The target was a LysR family substrate-binding domain-containing protein from Enterobacteriaceae.

Target sequence: MVVKINDSVNVVIIVKIFKERMLLAYPSEWRWPDNKKPQYLRELQDLDFIWIPRTAAPAWHDRLIHCFFKAGFTPRSVMQGVDAVSMLTLVSAGMGCTIVAEGTQHLAPPNVTFSTLVDLDLIQEWELVWQKNRCSEVLKKLIKLI

Starting minibinder: MDIDLPPPEPGQPPVLSIQVRPEGEPPDPYDDVYEAYLRLRGLPPPRPVSAVVPDEGKTDDELLAELLAALRALIALGHRYPGADVRLIAERR

Here is the predicted structure of the unmutated complex.
């Protein structure tokens, strides 16, 4: 995508390089109705949820709350983590469930299980942006690898 | 190579940036391209978290390896801080 900011000097090129879905993370010991992994947000309505503080990430927090609101409820908040590692550590300790990007799965300590939720419409997009007239040969090589 | 990055500032949507700079130069938090991009997107201008890749005395292959390491470090930061508004801005000075 090419966007012109002023005459020709500040043409910016934007390439979307990948998207990540958000996953539910929960303690592996939790039991679900009919022994089936959760698939929908409403299955969380009576569960303890671990939040990131709104002050740390207002836009992300509000987007997540909107997903819950569309599902018709707000989960019970029991604890807050300041980053994905701390949130997954609390999940591992059995303190509640949370939602993290799928690329964070490798950060999980033991006893954390991940599930996709069909109605969780929250996507993290990664974009690479550069100025058109500053595209070095090294940057061209980087773009080809992506 | 490990690139040590500060955490994003609380209360602002962080933008993640790669900057190629001469050795010893700090990142430029108010780069014209970055501000133009934010204005186009309709976002307030946050302070980015930047990985700086020095370019002096390096082959193109060495620079490429360092740019890839910077990209991996910024992606890891964005995974660790899920509230980060994740944008990667690569530029050469």

Nobody measured binding here, and every structure and effect described came from a predictive model.

The first design changed the binder's arginine 41 to glycine and isoleucine 75 to arginine. By the model, it was less likely to bind than the starting sequence, which remained the reference. Arg41, on the first helix, had formed a salt bridge with the target's Glu127, something glycine cannot do. Ile75, on the second helix, had rested against the target's Phe18 and Trp126. No reliable pose emerged, and the effects of the two swaps could not be separated.

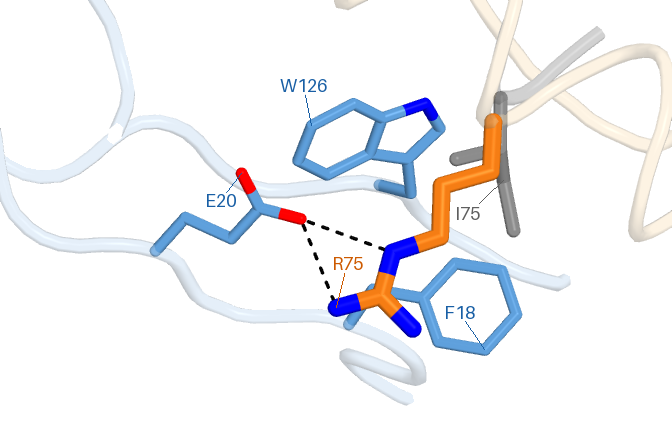
Isoleucine 75 to arginine near the target's Phe18, Glu20 and Trp126, with the old side chain gray, the new one orange and target residues blue. Here and below, any dashes link polar atoms that lie close in one sampled model; a bond that most other predictions lack is treated as absent in the text.

The next design combined isoleucine 75 to leucine, proline 82 to valine and isoleucine 89 to methionine. The predicted effect was neutral, and the reference stood. Leu75 kept the target's Trp126 but let go of Phe18. In a binder loop, Val82 took proline's place against the target's Ile52, Trp60, Asp83 and Ala84, and also reached Met87. Position 89 only grazed the target's Val129, before and after. These exchanges among nonpolar side chains seemed tolerable together.

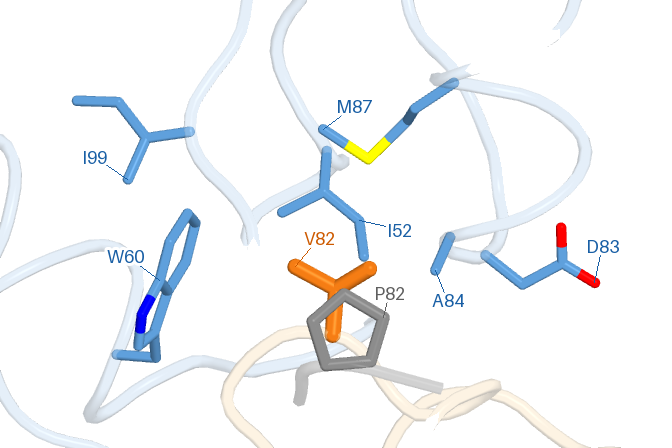
Proline 82 to valine among the target's Ile52, Trp60, Asp83, Ala84, Met87 and Ile99.

Then came proline 8 to valine, glycine 83 to alanine and leucine 88 to alanine. The predicted effect was negative. The binder's loop residues Pro8 and Gly83 had made little or no contact. Leu88, however, sat in a strand that paired with the target's backbone at Glu127 and Val129, its side chain lying on Trp126 and Leu128. Alanine would cover much less of that surface, a plausible cost, though the model gave no dependable pose and the loop swaps could also have mattered.

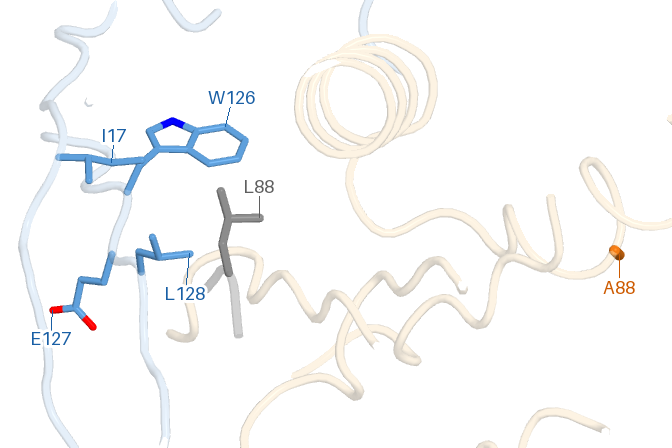
Leucine 88 to alanine, laid onto the earlier pose, with the target's Ile17, Trp126, Glu127 and Leu128.

The fourth design took aspartate 60 to phenylalanine, leucine 74 to tryptophan and valine 86 to threonine. It came out less likely to bind. On the binder's second helix, Asp60 had leaned on the target's Val138 and Leu74 had brushed Trp126, while the strand residue Val86 had touched Gln124 and Trp126. The large rings may have crowded the helix, or threonine may have been too polar, but the complex was too uncertain to tell.

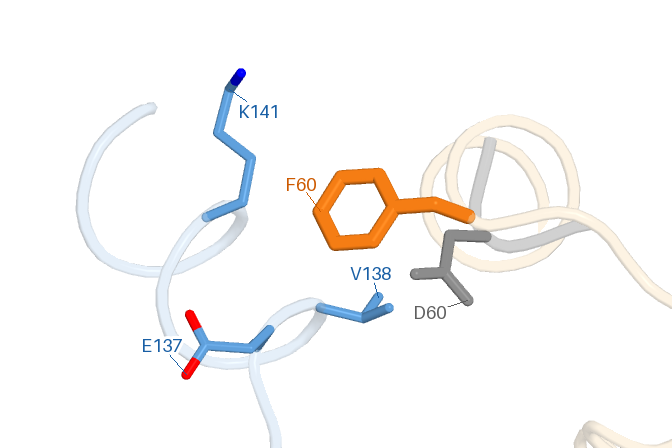
Aspartate 60 to phenylalanine beside the target's Glu137, Val138 and Lys141.

Alanine 76 to glutamate was next paired with valine 86 to leucine. This design was more likely to bind, by the model, and became the reference. Position 76, on the second helix, had no lasting target contact in either form. Leu86 stayed on the target's Trp126, left Gln124 and gained a backbone hydrogen bond with Glu127. Elsewhere, the binder's Asp31 formed a salt bridge with the target's Arg134. Better strand pairing might explain the gain, although neither swap was tested alone.

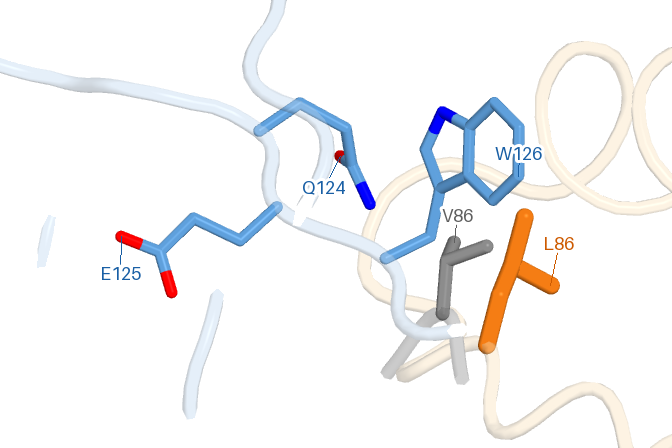
Valine 86 to leucine alongside the target's Gln124, Glu125 and Trp126.

On that background, the sixth design introduced alanine 84 to isoleucine, leucine 88 to glutamine and alanine 90 to lysine. Its predicted effect was negative. The binder's Ala84 had made a backbone hydrogen bond to the target's Gln124, Leu88 had lain on Trp126 and Leu128, and Ala90 had been just within reach of Leu128 and Leu139. The new complex could not be placed with confidence. Polar side chains probably suited this greasy surface poorly, though no single swap could be blamed.

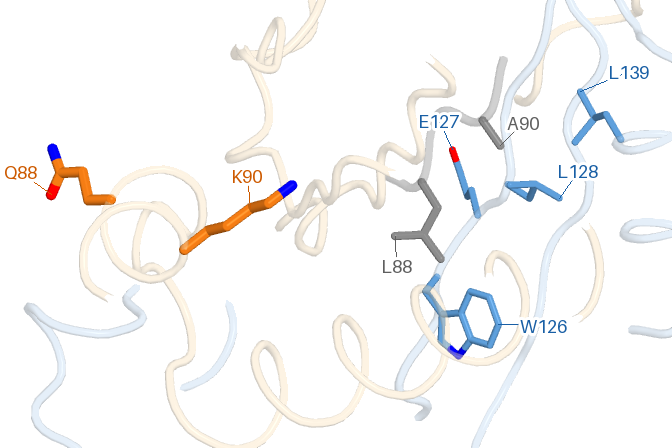
Leucine 88 to glutamine and alanine 90 to lysine, laid onto the earlier pose, with the target's Trp126, Glu127, Leu128 and Leu139.

A single swap followed, valine 33 to histidine. The model rated this design much less likely to bind. Val33, on the binder's first helix, had nestled among the target's Ile5, Val11, Ile13 and Gln131. With histidine there was no trustworthy pose, suggesting that a bulky polar ring did not fit a site that had held a compact branched side chain.

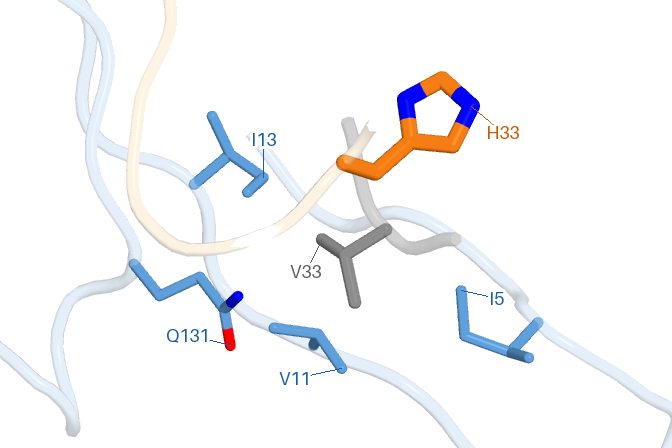
Valine 33 to histidine, laid onto the earlier pose, with the target's Ile5, Val11, Ile13 and Gln131.

The eighth design joined valine 33 to glycine with leucine 40 to phenylalanine and leucine 71 to lysine. The predicted effect was strongly negative. Glycine removed the side chain at position 33 and tends to loosen helices. Phenylalanine added bulk where the binder's Leu40 had met the target's Val3, and lysine put a charge where Leu71 had met the target's Ile146. Any of these could have hurt, and no convincing pose was available to distinguish them.

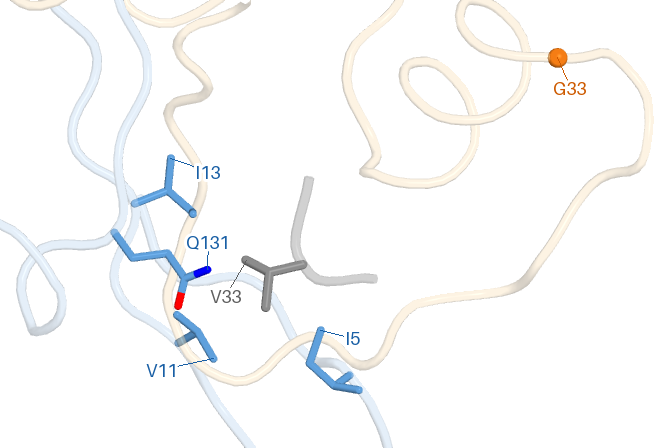
Valine 33 to glycine, laid onto the earlier pose, with the target's Ile5, Val11, Ile13 and Gln131.

Next, arginine 87 to isoleucine was tried alone. The design was far more likely to bind, by the model, and took over as the reference. Arg87, in the binder's pairing strand, had made a salt bridge with the target's Glu127. Ile87 instead lay on Trp126 and Leu128 and formed backbone hydrogen bonds with Glu127 and Val129. Those had been the contacts of the binder's Leu88, so the strand had apparently slid by one residue. Isoleucine favors strands and buries well, and the new alignment seemed to be worth more than the lost salt bridge.

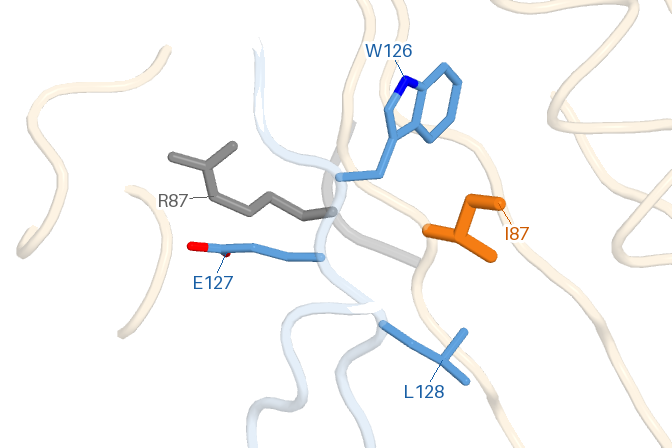
Arginine 87 to isoleucine against the target's Trp126, Glu127 and Leu128.

The tenth design changed aspartate 31 to tyrosine. It was about as likely to bind as the reference, which was kept. The binder's loop lost its salt bridge to the target's Arg134, and Tyr31 found no stable partner. The neighboring Tyr30 settled against Arg134, perhaps compensating, or the bridge may simply have contributed little.

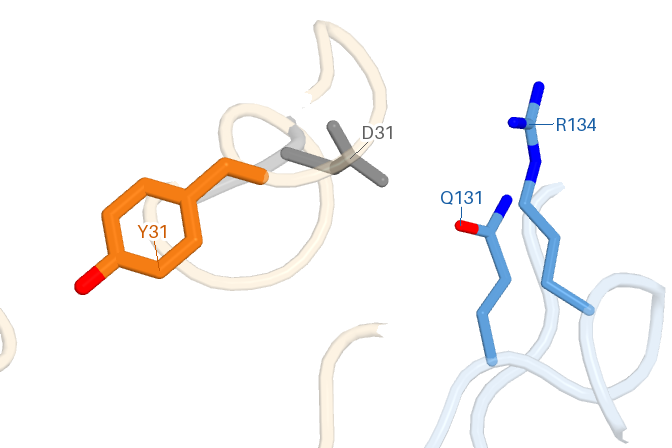
Aspartate 31 to tyrosine near the target's Gln131 and Arg134.

Valine 33 to leucine then came together with isoleucine 87 to arginine. Here the predicted effect was large and negative. Val33 had touched the target's Ile5, Asn10, Val12 and Gln131, whereas Leu33 kept only Gln131. Arg87 recovered its salt bridge with the target's Glu127 but gave up the packing and backbone pairing of isoleucine, and the binder's Asp85 also lost its hold on the target strand. Undoing the earlier gain could account for much of the drop, leaving leucine's share unclear.

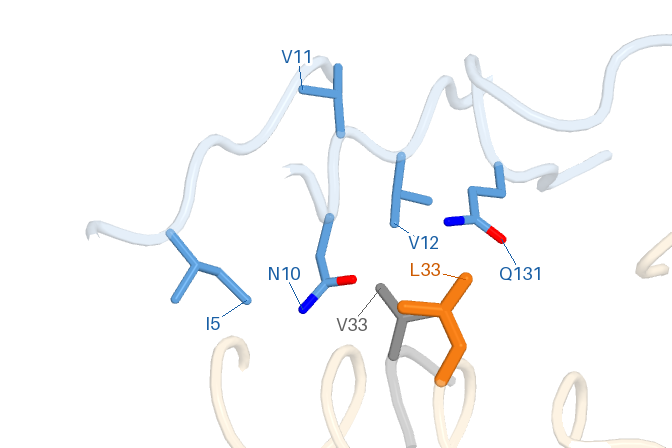
Valine 33 to leucine with the target's Ile5, Asn10, Val11, Val12 and Gln131.

The twelfth design carried glutamine 12 to phenylalanine, isoleucine 75 to arginine and leucine 86 to valine. The predicted effect was positive, making it the new reference. In a binder loop, Gln12 had only skimmed the target's Thr55 and Ala56, while Phe12 rested on Pro58. Arg75 kept isoleucine's contacts with the target's Phe18 and Trp126 and added a salt bridge to Glu20, since its long stem could pack while its tip carried charge. Val86 touched the target's Glu127 and Val129 more lightly than leucine had.

The credit belonged to the combination. Still, Arg75 had also appeared in the first design, so that setback may have reflected the loss of the binder's Arg41 or the different background.

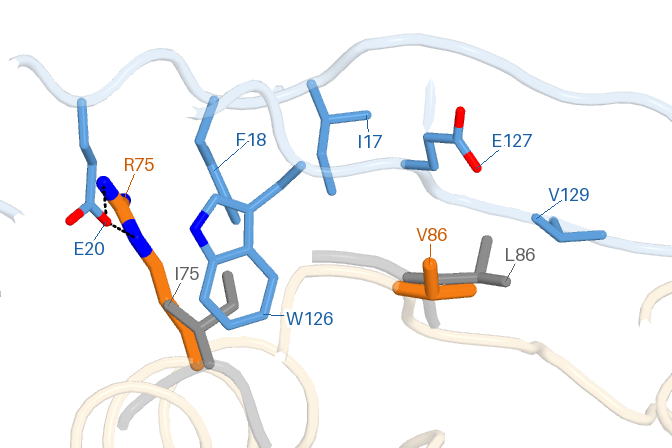
Isoleucine 75 to arginine and leucine 86 to valine, with the target's Ile17, Phe18, Glu20, Trp126, Glu127 and Val129.

Glutamate 91 to leucine came next. The model saw no real change in the likelihood of binding, and the swap was not kept. Glu91, just beyond the binder's pairing strand, had hydrogen-bonded to the target's Ser136 and lain against Cys135 and Leu139. Leucine lost the Ser136 bonds but preserved that packing and a backbone hydrogen bond to Arg134. An acidic group was apparently not essential here.

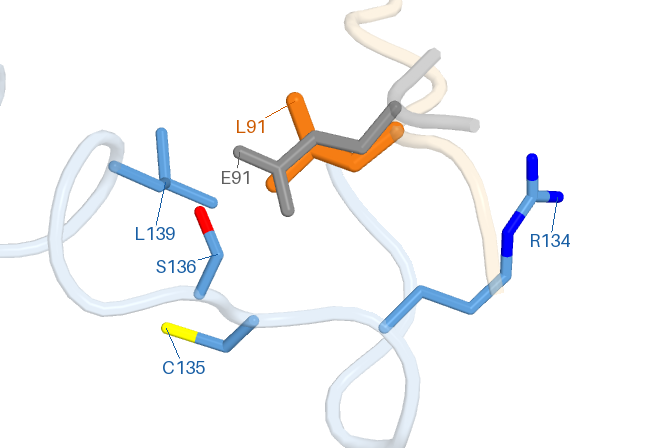
Glutamate 91 to leucine beside the target's Arg134, Cys135, Ser136 and Leu139.

The fourteenth design swapped valine 33 to threonine. Its predicted effect was neutral, leaving the reference in place. Val33 by now lay against the target's Val129, Trp130 and Gln131. Threonine lost Val129, kept the others and added hydrogen bonds to Gln131 and Arg134. Because threonine has nearly valine's shape, the contrast with histidine suggested that size and branching mattered more than polarity.

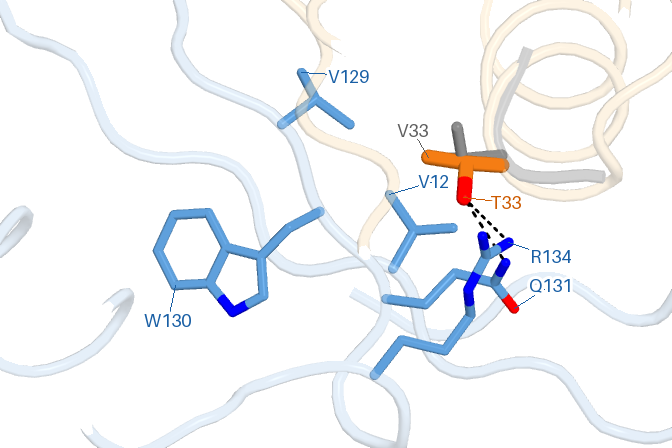
Valine 33 to threonine with the target's Val12, Val129, Trp130, Gln131 and Arg134.

Another design changed glutamate 91 to arginine. It was less likely to bind, by the model. Arg91 still hydrogen-bonded to the target's Arg134 and Ser136, but lost the packing on Cys135 and Leu139 that glutamate and leucine had shared. That loss, perhaps together with a positive charge near the target's Arg134, offered an explanation consistent with all three side chains.

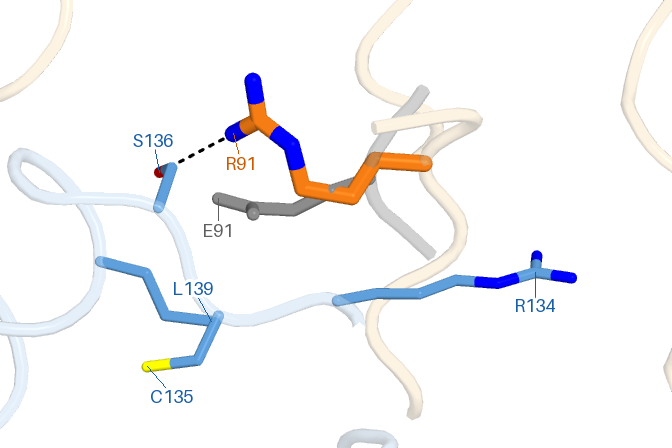
Glutamate 91 to arginine beside the target's Arg134, Cys135, Ser136 and Leu139.

Arginine 80 to histidine followed, at the end of the binder's second helix. The predicted likelihood of binding hardly moved, and the reference was unchanged. The side chain traded the target's Val85 for Leu107, while the backbone hydrogen bond with Ala84 survived. The backbone seemed to be the important part of this position.

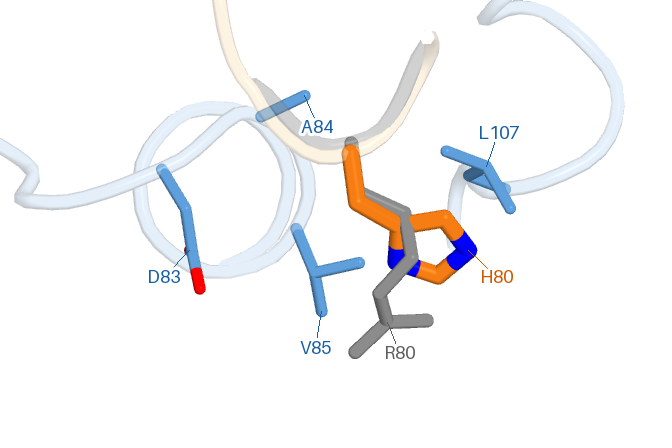
Arginine 80 to histidine near the target's Asp83, Ala84, Val85 and Leu107.

The seventeenth design combined proline 13 to alanine, aspartate 32 to asparagine and arginine 92 to lysine. The predicted effect was again neutral, and none was adopted. The binder's Pro13 had touched the target's Ala57, whereas Ala13 made a backbone hydrogen bond with Ala56, something proline's missing amide hydrogen may have prevented. Positions 32 and 92 went from faint contact around the target's Arg134 to nothing steady, so they probably had little to lose.

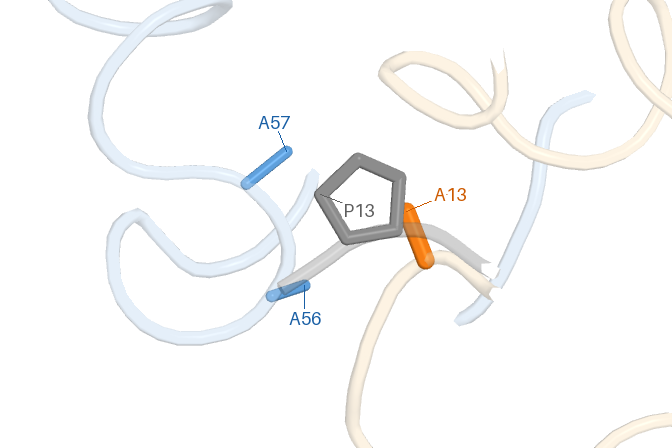
Proline 13 to alanine next to the target's Ala56 and Ala57.

The best design overall was the twelfth, which the model judged far more likely to bind than the start, with a confidently predicted interface. It carried Phe12, Arg75, Glu76 and Ile87, with position 86 back at valine. In this complex, Glu76 also hydrogen-bonded to the target's His106.

Its sequence: MDIDLPPPEPGFPPVLSIQVRPEGEPPDPYDDVYEAYLRLRGLPPPRPVSAVVPDEGKTDDELLAELLAALRALRELGHRYPGADVILIAERR

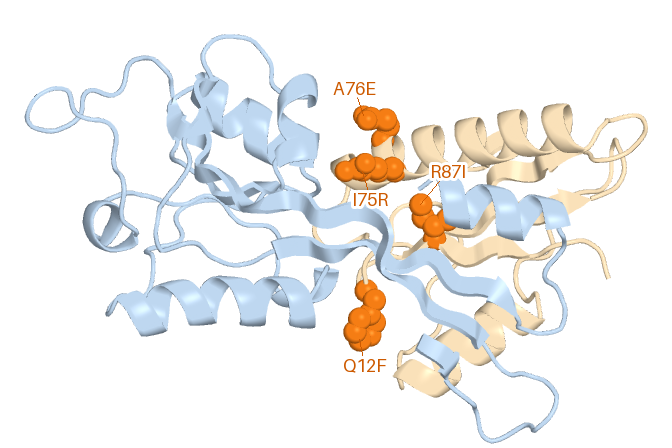
The whole final complex, with the target pale blue, the binder pale orange and side chains that differ from the start as orange spheres.

Above all, the predictions favored a binder strand paired with the target's backbone at Glu127 and Val129, presenting hydrophobic side chains to Trp126, Leu128 and Leu139. Isoleucine at binder position 87 gave the only gain traced to a single swap, and Ile89 continued that packing.

Around the strand, the predictions favored a small branched residue, valine or threonine, at binder position 33, and glutamate or leucine at 91 to cover the target's Cys135 and Leu139. The best design also held the binder's Tyr37 and Arg41 against the target's Glu127, and Leu64, Leu68 and Leu71 along the nonpolar surface from Val138 to Ile146. Its Arg75 spanned the target's Phe18, Trp126 and Glu20, while Phe12 met Pro58 and Pro82 met Trp60, although these binder positions were never tested singly. Binder positions 31 and 80 tolerated the swaps tried.

The clearest things to avoid, by the model, were histidine at binder position 33 and arginine at 87 or 91. Combinations that shrank nonpolar contact residues or made them polar also tended to fare poorly, and the predictions favored close packing on the target's strand over keeping a salt bridge at its expense.